Client: Which surface of the target, a protease from Pseudomonas, does this minibinder cover?

The target sequence, possibly a single domain of the protein, is: MTHNAFTYRAMAWLIATLMMFSGDVVMASSLRLADPSELAGQWQVYLTAQPQNTCSLELVQNQTLAGDIQCLAGWLSETPVGWFPEPDGISLTGKEGSRIIHLGRQQEGRYESTKHSDPQIVLQRASD

The starting binder is: MEEEIIKEIRKKLENVEEVLEIYVGGENNAYLKARDKDGEIFSIYLFESKDGYRVRLVFEDDKSKIIPNASKELFKEILRKIEELKKAQ

The predicted pose of the binder on its target:
Amino acid sequence: MTHNAFTYRAMAWLIATLMMFSGDVVMASSLRLADPSELAGQWQVYLTAQPQNTCSLELVQNQTLAGDIQCLAGWLSETPVGWFPEPDGISLTGKEGSRIIHLGRQQEGRYESTKHSDPQIVLQRASD
Amino acid sequence: MEEEIIKEIRKKLENVEEVLEIYVGGENNAYLKARDKDGEIFSIYLFESKDGYRVRLVFEDDKSKIIPNASKELFKEILRKIEELKKAQ
Repeated sequence: MTHNAFTYRAMAWLIATLMMFSGDVVMASSLRLADPSELAGQWQVYLTAQPQNTCSLELVQNQTLAGDIQCLAGWLSETPVGWFPEPDGISLTGKEGSRIIHLGRQQEGRYESTKHSDPQIVLQRASD
Repeated sequence: MEEEIIKEIRKKLENVEEVLEIYVGGENNAYLKARDKDGEIFSIYLFESKDGYRVRLVFEDDKSKIIPNASKELFKEILRKIEELKKAQ
């Protein structure tokens, strides 16, 4: 009796079905521009190479920055003074809104510079 | 100063060669990334701020120009042009 052969056929069919549903759920995540209030709050910033060295950063609702800005300033081409939502991430910006660095969304509450950036930077929601 | 930024935004919107990315969030925000007829990539962001409307133009080199408190009329004008570009897709 080939109980295993029947189980494999049923599992293969269910796995293919789950992949189609899972793909649809992922594809249902639409491109949109987040409102600043959705991203405002307390964050931590660190280099992937030195995850123990974190900076506390506040994204203020009026799109300014507060917290320990000087802590992260040495990692960037200039000291950021503001931030903007982007459809796929968050930018830290200069005073005219010029993009200093783009941090792409990896998951809710975690944004990263591109994997080719040097240094690679993580922006992550601060945990309570 | 703000008038020169408005003129530049209007010029960019009139010279769209290709829409690369576009999003319209009703009347609250919008986003356009496009290539102009000179081949340069630019982005326009519209946000409703606490006391008004914010418009940001970003150039290919990531430099930008901001209208931090645009009039509602200007914001709606830019939004309408972005909506027209979206319908043409």

Consultant: The binder's strands lie across target L31 to P36, the strand residues Q63 and F84 to E86, and the loop from E96 to R99. This surface mixes hydrophobic side chains with charges and accessible backbone. All structures and effects on binding here are computed estimates, untested by experiment.

Client: What does S64V do to the starting design?

Consultant: It scores far below the start. Binder S64, on strand 5, hydrogen bonds to the backbone of target E96, G97 and S98. Valine has no hydroxyl, which may cost this design an anchor, but the variant's placement is too uncertain to confirm that.

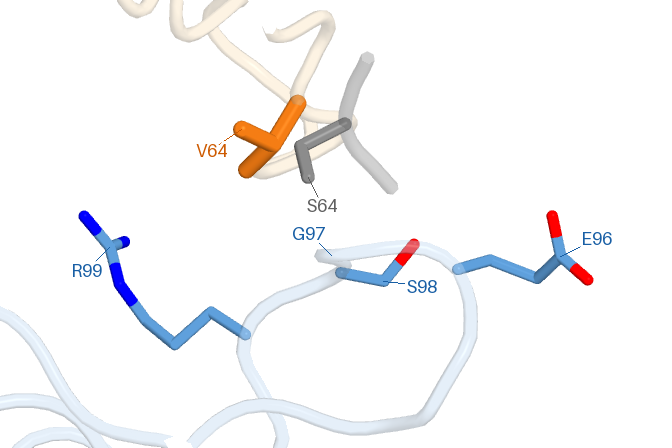
S64V is shown with the old side chain in gray, the new one in orange, and target E96, G97, S98 and R99 in blue. In every panel, a dashed line is a polar contact in that particular model; the description keeps to bonds found in a majority of the models.

Client: How does Y45H fare?

Consultant: It ranks far lower than the start. Binder Y45, on strand 3, rests against target L33 and E86 and hydrogen bonds to R99. Histidine is smaller and more polar, so it probably cannot span the same surface. No reliable bound arrangement emerges for it.

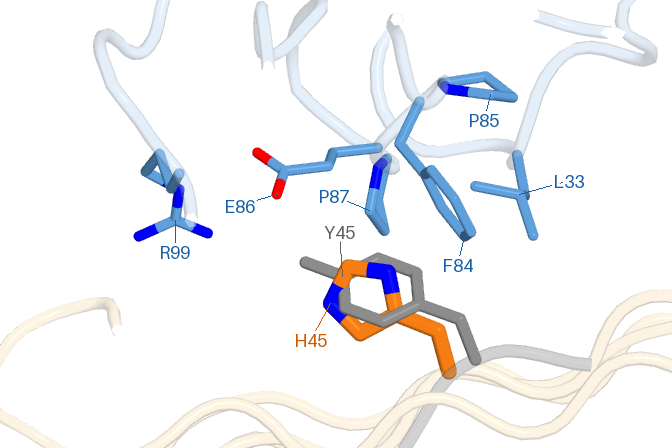
Y45H appears among target L33, F84, E86, P87 and R99.

Client: And D62G?

Consultant: This mutation is expected to reduce affinity sharply. On strand 5, binder D62 holds target R99 through a salt bridge and a hydrogen bond between their backbones. Glycine removes the charge and may loosen the strand, though the modeled complex is too doubtful to show what survives.

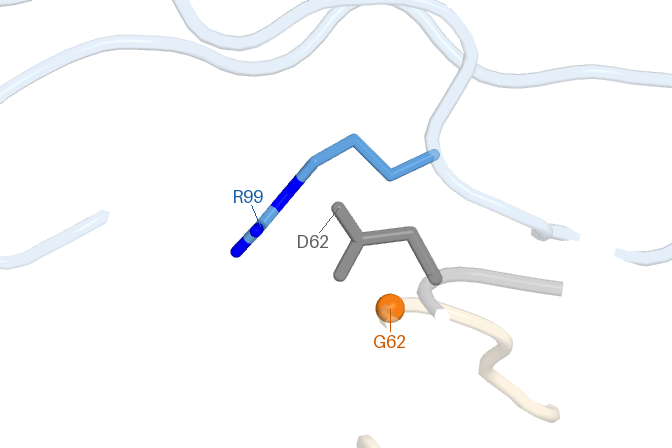
D62G is shown beside target R99.

Client: What about S49L?

Consultant: It scores far above the start and becomes the running best. Binder S49, on strand 3, has no stable contact with the target, while leucine just grazes target P36 and Q63. Leucine may extend the hydrophobic face or suit the strand better, but such light contact does not fully explain so large a gain.

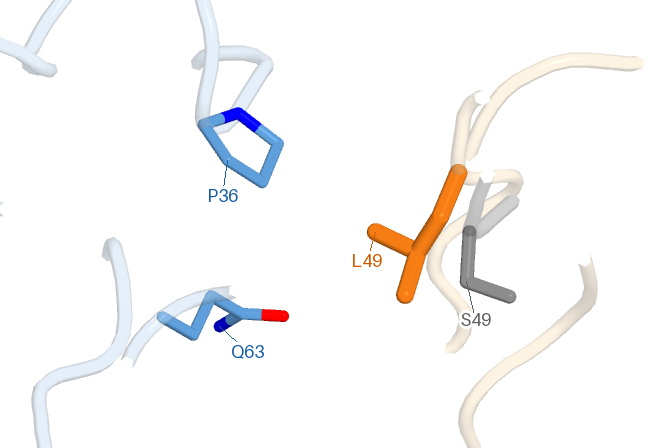
S49L is shown with target P36 and Q63.

Client: With L49 carried forward, what does F47S do?

Consultant: The variant ranks far lower than the running best. Binder F47, on strand 3, nestles against target L33, P36, F84 and P85. A small, polar serine would likely leave that hydrophobic patch uncovered, and the binder no longer has a dependable placement.

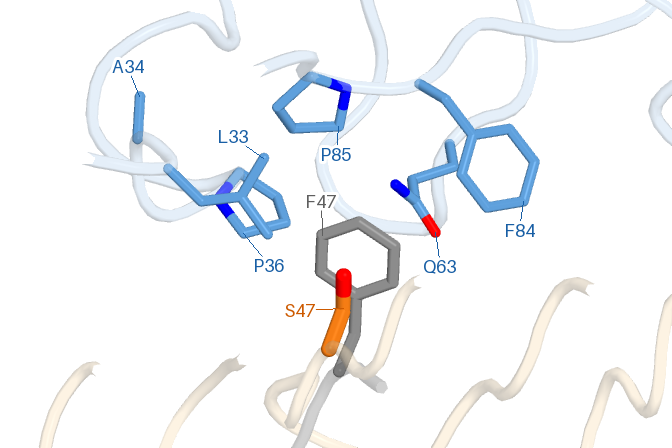
F47S appears with target L33, P36, F84 and P85.

Client: And F47V at the same position?

Consultant: It scores below the running best. Valine keeps target P36 and F84 but loses L33 and P85, while binder Y45 picks up contact with target F84. Hydrophobic character alone seems insufficient without the reach of the ring.

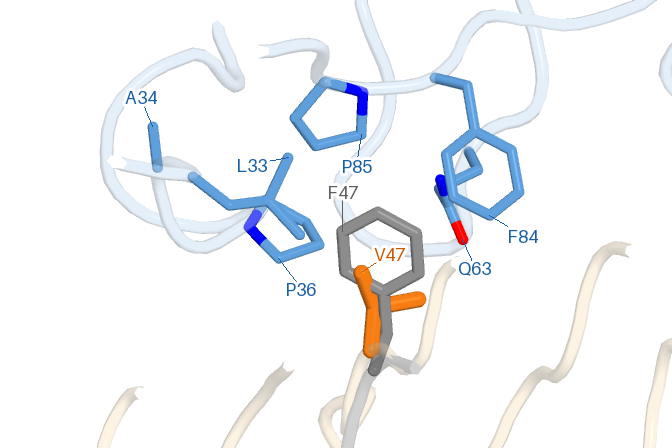
F47V is drawn among target L33, P36, F84 and P85.

Client: How does R56K compare?

Consultant: A large reduction in affinity is expected. Binder R56, on strand 4, lies against target F84, forms a salt bridge with E86 and hydrogen bonds to the backbone of G97, although it also sits near the positive R99. Lysine keeps the charge but may not reproduce arginine's hydrogen bond geometry. Its own contacts cannot be assigned reliably.

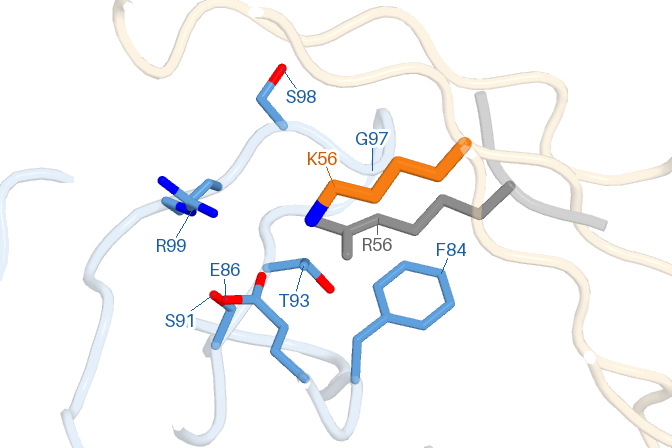
R56K is shown with target F84, E86, G97 and R99.

Client: What happens with R56A?

Consultant: It ranks far lower than the running best. Alanine keeps none of arginine's contacts. Binder R54 also loses target N62 and F84, and binder D62 loses its backbone bond to target R99. Binder Y45 gains contacts with target F84, E86 and P87, apparently too little to compensate.

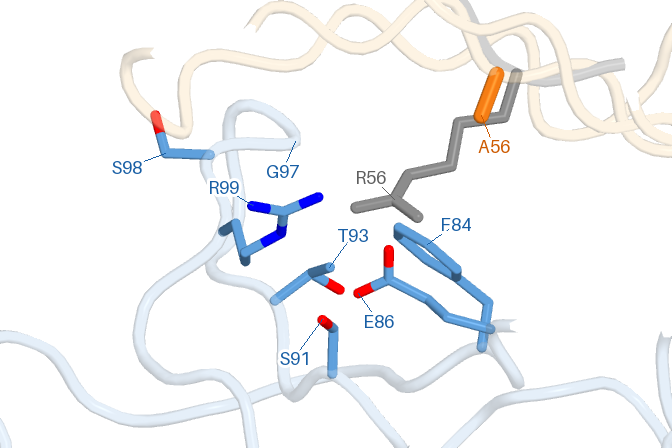
R56A appears beside target F84, E86, G97 and R99.

Client: Where does N29Y land?

Consultant: It scores far below the running best. Binder N29, on strand 2, hydrogen bonds to target D35 and the backbone of L33. Tyrosine still engages D35 but gives up L33, and the hydrogen bonds from binder R54 to target Q63 and from the binder's D62 backbone to target R99 disappear. The bulky ring may shift the whole sheet.

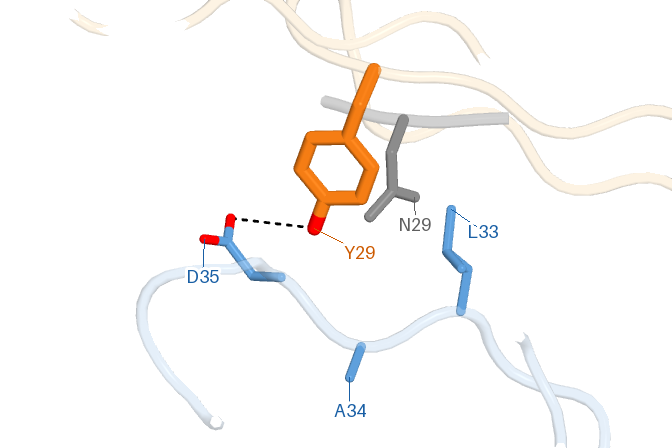
N29Y is shown with target L33, A34 and D35.

Client: What does S64V do in the design carrying L49?

Consultant: Here it is expected to enhance affinity, making S49L+S64V the running best. Valine trades serine's hydrogen bonds to the target loop for packing against S98. Elsewhere, binder Y45 gains target F84 and a hydrogen bond to E86, and binder F47 reaches target Q63. Binder R54 lets go of target Q63 and F84, and binder R56 loses its salt bridge.

The same mutation ranks far lower in the starting design, so its effect depends on position 49. Perhaps L49 steadies the binder enough to let the interface rearrange.

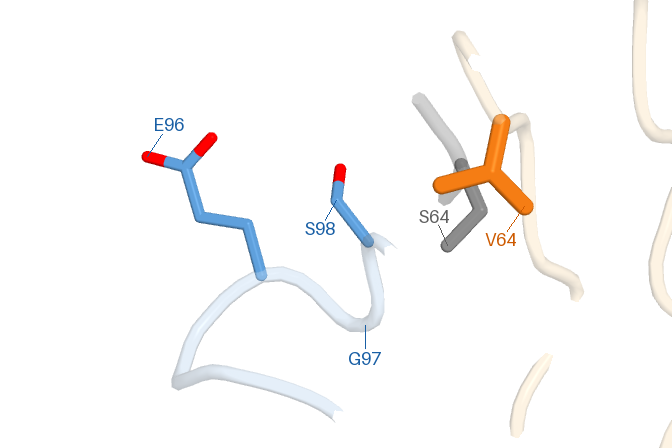
S64V is drawn beside target E96, G97 and S98.

Client: Building on S49L+S64V, how does K50R do?

Consultant: It ranks far lower. Binder K50 sits in a loop and only brushes target Q61, and the arginine variant has no trustworthy placement. The contacts do not explain such a drop from a mutation that preserves charge.

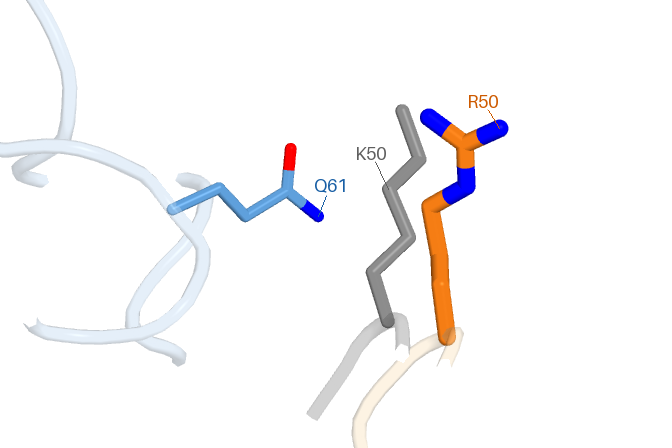
K50R is shown near target Q61.

Client: And L49Y?

Consultant: That is expected to reduce affinity greatly. In the running best, binder L49 fits against target P36, N62 and Q63, whereas tyrosine keeps only N62. Binder R54 regains its bond to target Q63, but binder I66 loses target G97. The site seems to suit a compact aliphatic group better than a long, rigid ring.

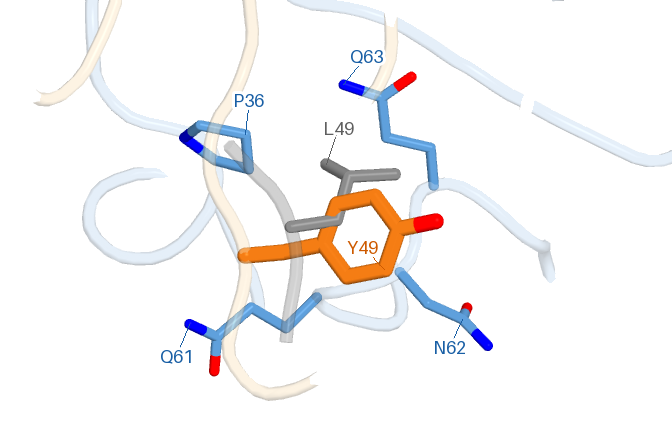
L49Y appears with target P36, Q61, N62 and Q63.

Client: How does F47V fare in this background?

Consultant: It scores far below the running best. Binder F47 now touches target Q63 as well as L33, P36, F84 and P85. Valine yields no convincing complex, presumably because it is again too short to cover the patch.

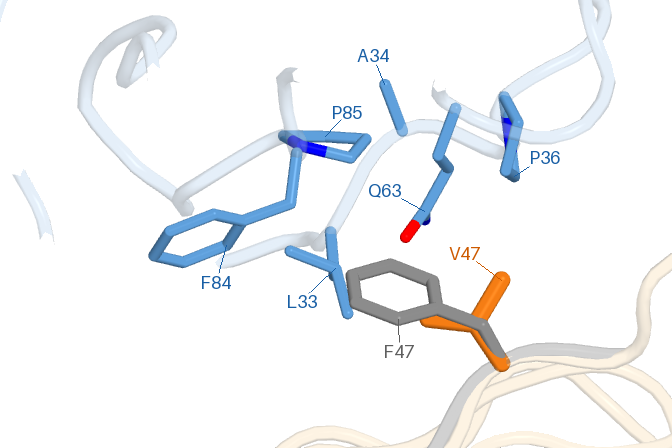
F47V, laid onto the earlier design's pose, is shown with target L33, P36, Q63, F84 and P85.

Client: And Y45H in this background?

Consultant: It ranks far lower here too. Binder Y45 now lies against target L33, F84 and E86 and hydrogen bonds to E86. Histidine's placement is unresolved, but both trials suggest that this position needs tyrosine's larger ring, its hydroxyl, or both.

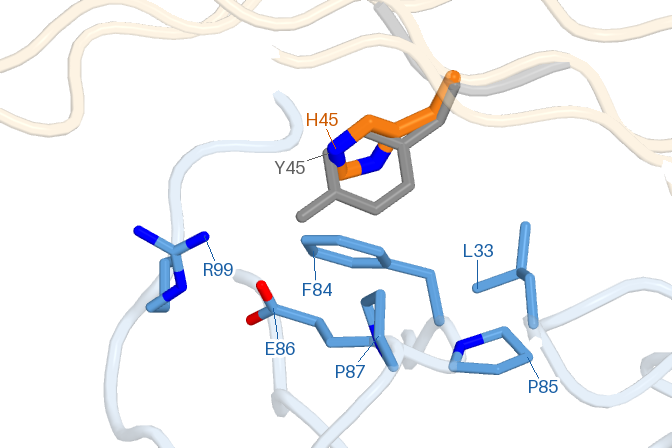
Y45H, overlaid on the earlier design's pose, appears with target L33, F84, E86 and P87.

Client: What does E21M change?

Consultant: The variant scores about level with the running best and is not carried forward. Binder E21, on strand 1, skims target L31, while methionine settles against L31 and P87. Extra hydrophobic contact here seems to add little to predicted affinity.

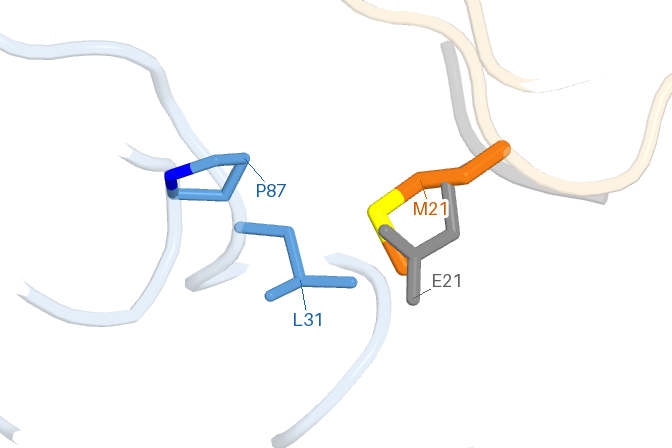
E21M is shown with target L31 and P87.

Client: What about D62Q?

Consultant: Affinity is expected to be much reduced. Binder D62 still forms its salt bridge with target R99, which neutral glutamine cannot do. The variant's position is uncertain, but glycine and glutamine together point to the negative charge as important.

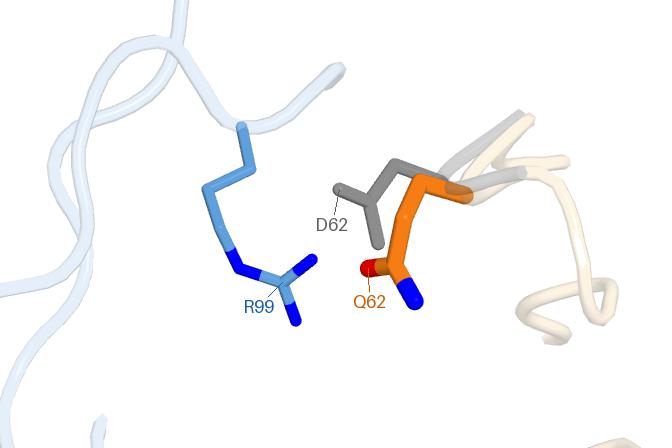
D62Q, placed on the earlier design's pose, is drawn beside target R99.

Client: How does R56N come out?

Consultant: It ranks higher than the running best and is kept. By this stage binder R56 touches target F84 and bonds to the backbone of G97, but lacks its salt bridge. Asparagine hardly reaches F84. However, binder V58 now meets target F84, binder R54 leans on target Q63, and binder D62 recovers its backbone bond to target R99, while binder I66 loses target G97.

A short, neutral, polar side chain may let its neighbors settle closer. The lysine and alanine trials lack V64, so they are not direct comparisons.

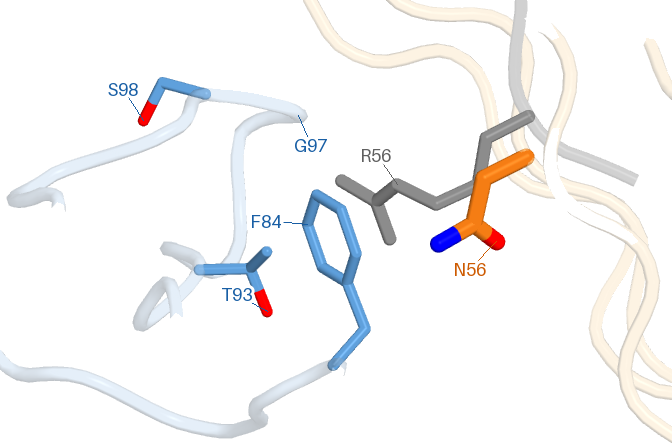
R56N is shown with target F84, T93, G97 and S98.

Client: Which design ranks highest overall?

Consultant: S49L+S64V+R56N, which scores far above the start and has a confidently predicted interface.

Its sequence is: MEEEIIKEIRKKLENVEEVLEIYVGGENNAYLKARDKDGEIFSIYLFELKDGYRVNLVFEDDKVKIIPNASKELFKEILRKIEELKKAQ

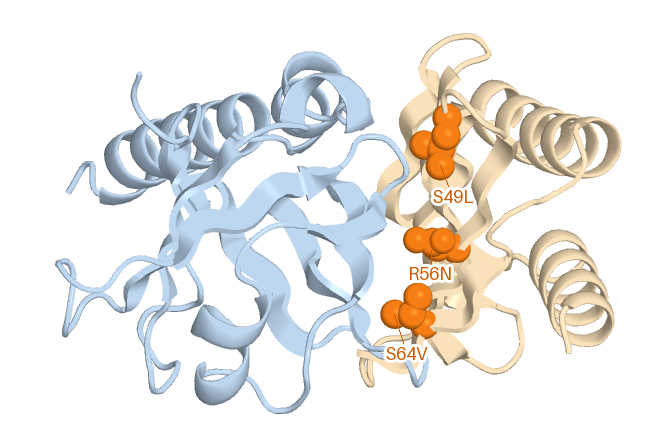
The whole final complex is shown with the target in pale blue, the binder in pale orange, and the side chains of S49L+S64V+R56N as orange spheres.

Client: So what does this target want from a binder?

Consultant: The predictions favor an aromatic center, with binder F47 covering target L33, P36, F84 and P85, and binder Y45 packing alongside it and bonding to target E86. Leucine at binder position 49 extends that face toward target N62 and Q63. On either side they favor short polar anchors: binder N29 for target D35 and the L33 backbone, and the negative binder D62 for target R99. Binder Y23 and Y31 add packing, though no trial probes them.

Other preferences depend on context. Valine at binder position 64 is favored with L49 present, and asparagine at 56 with both in place. The predictions argue against shrinking the binder's aromatics at 45 and 47, putting tyrosine at 29 or 49, removing the charge at 62, or using arginine at 50 and, at least alongside S64, lysine or alanine at 56.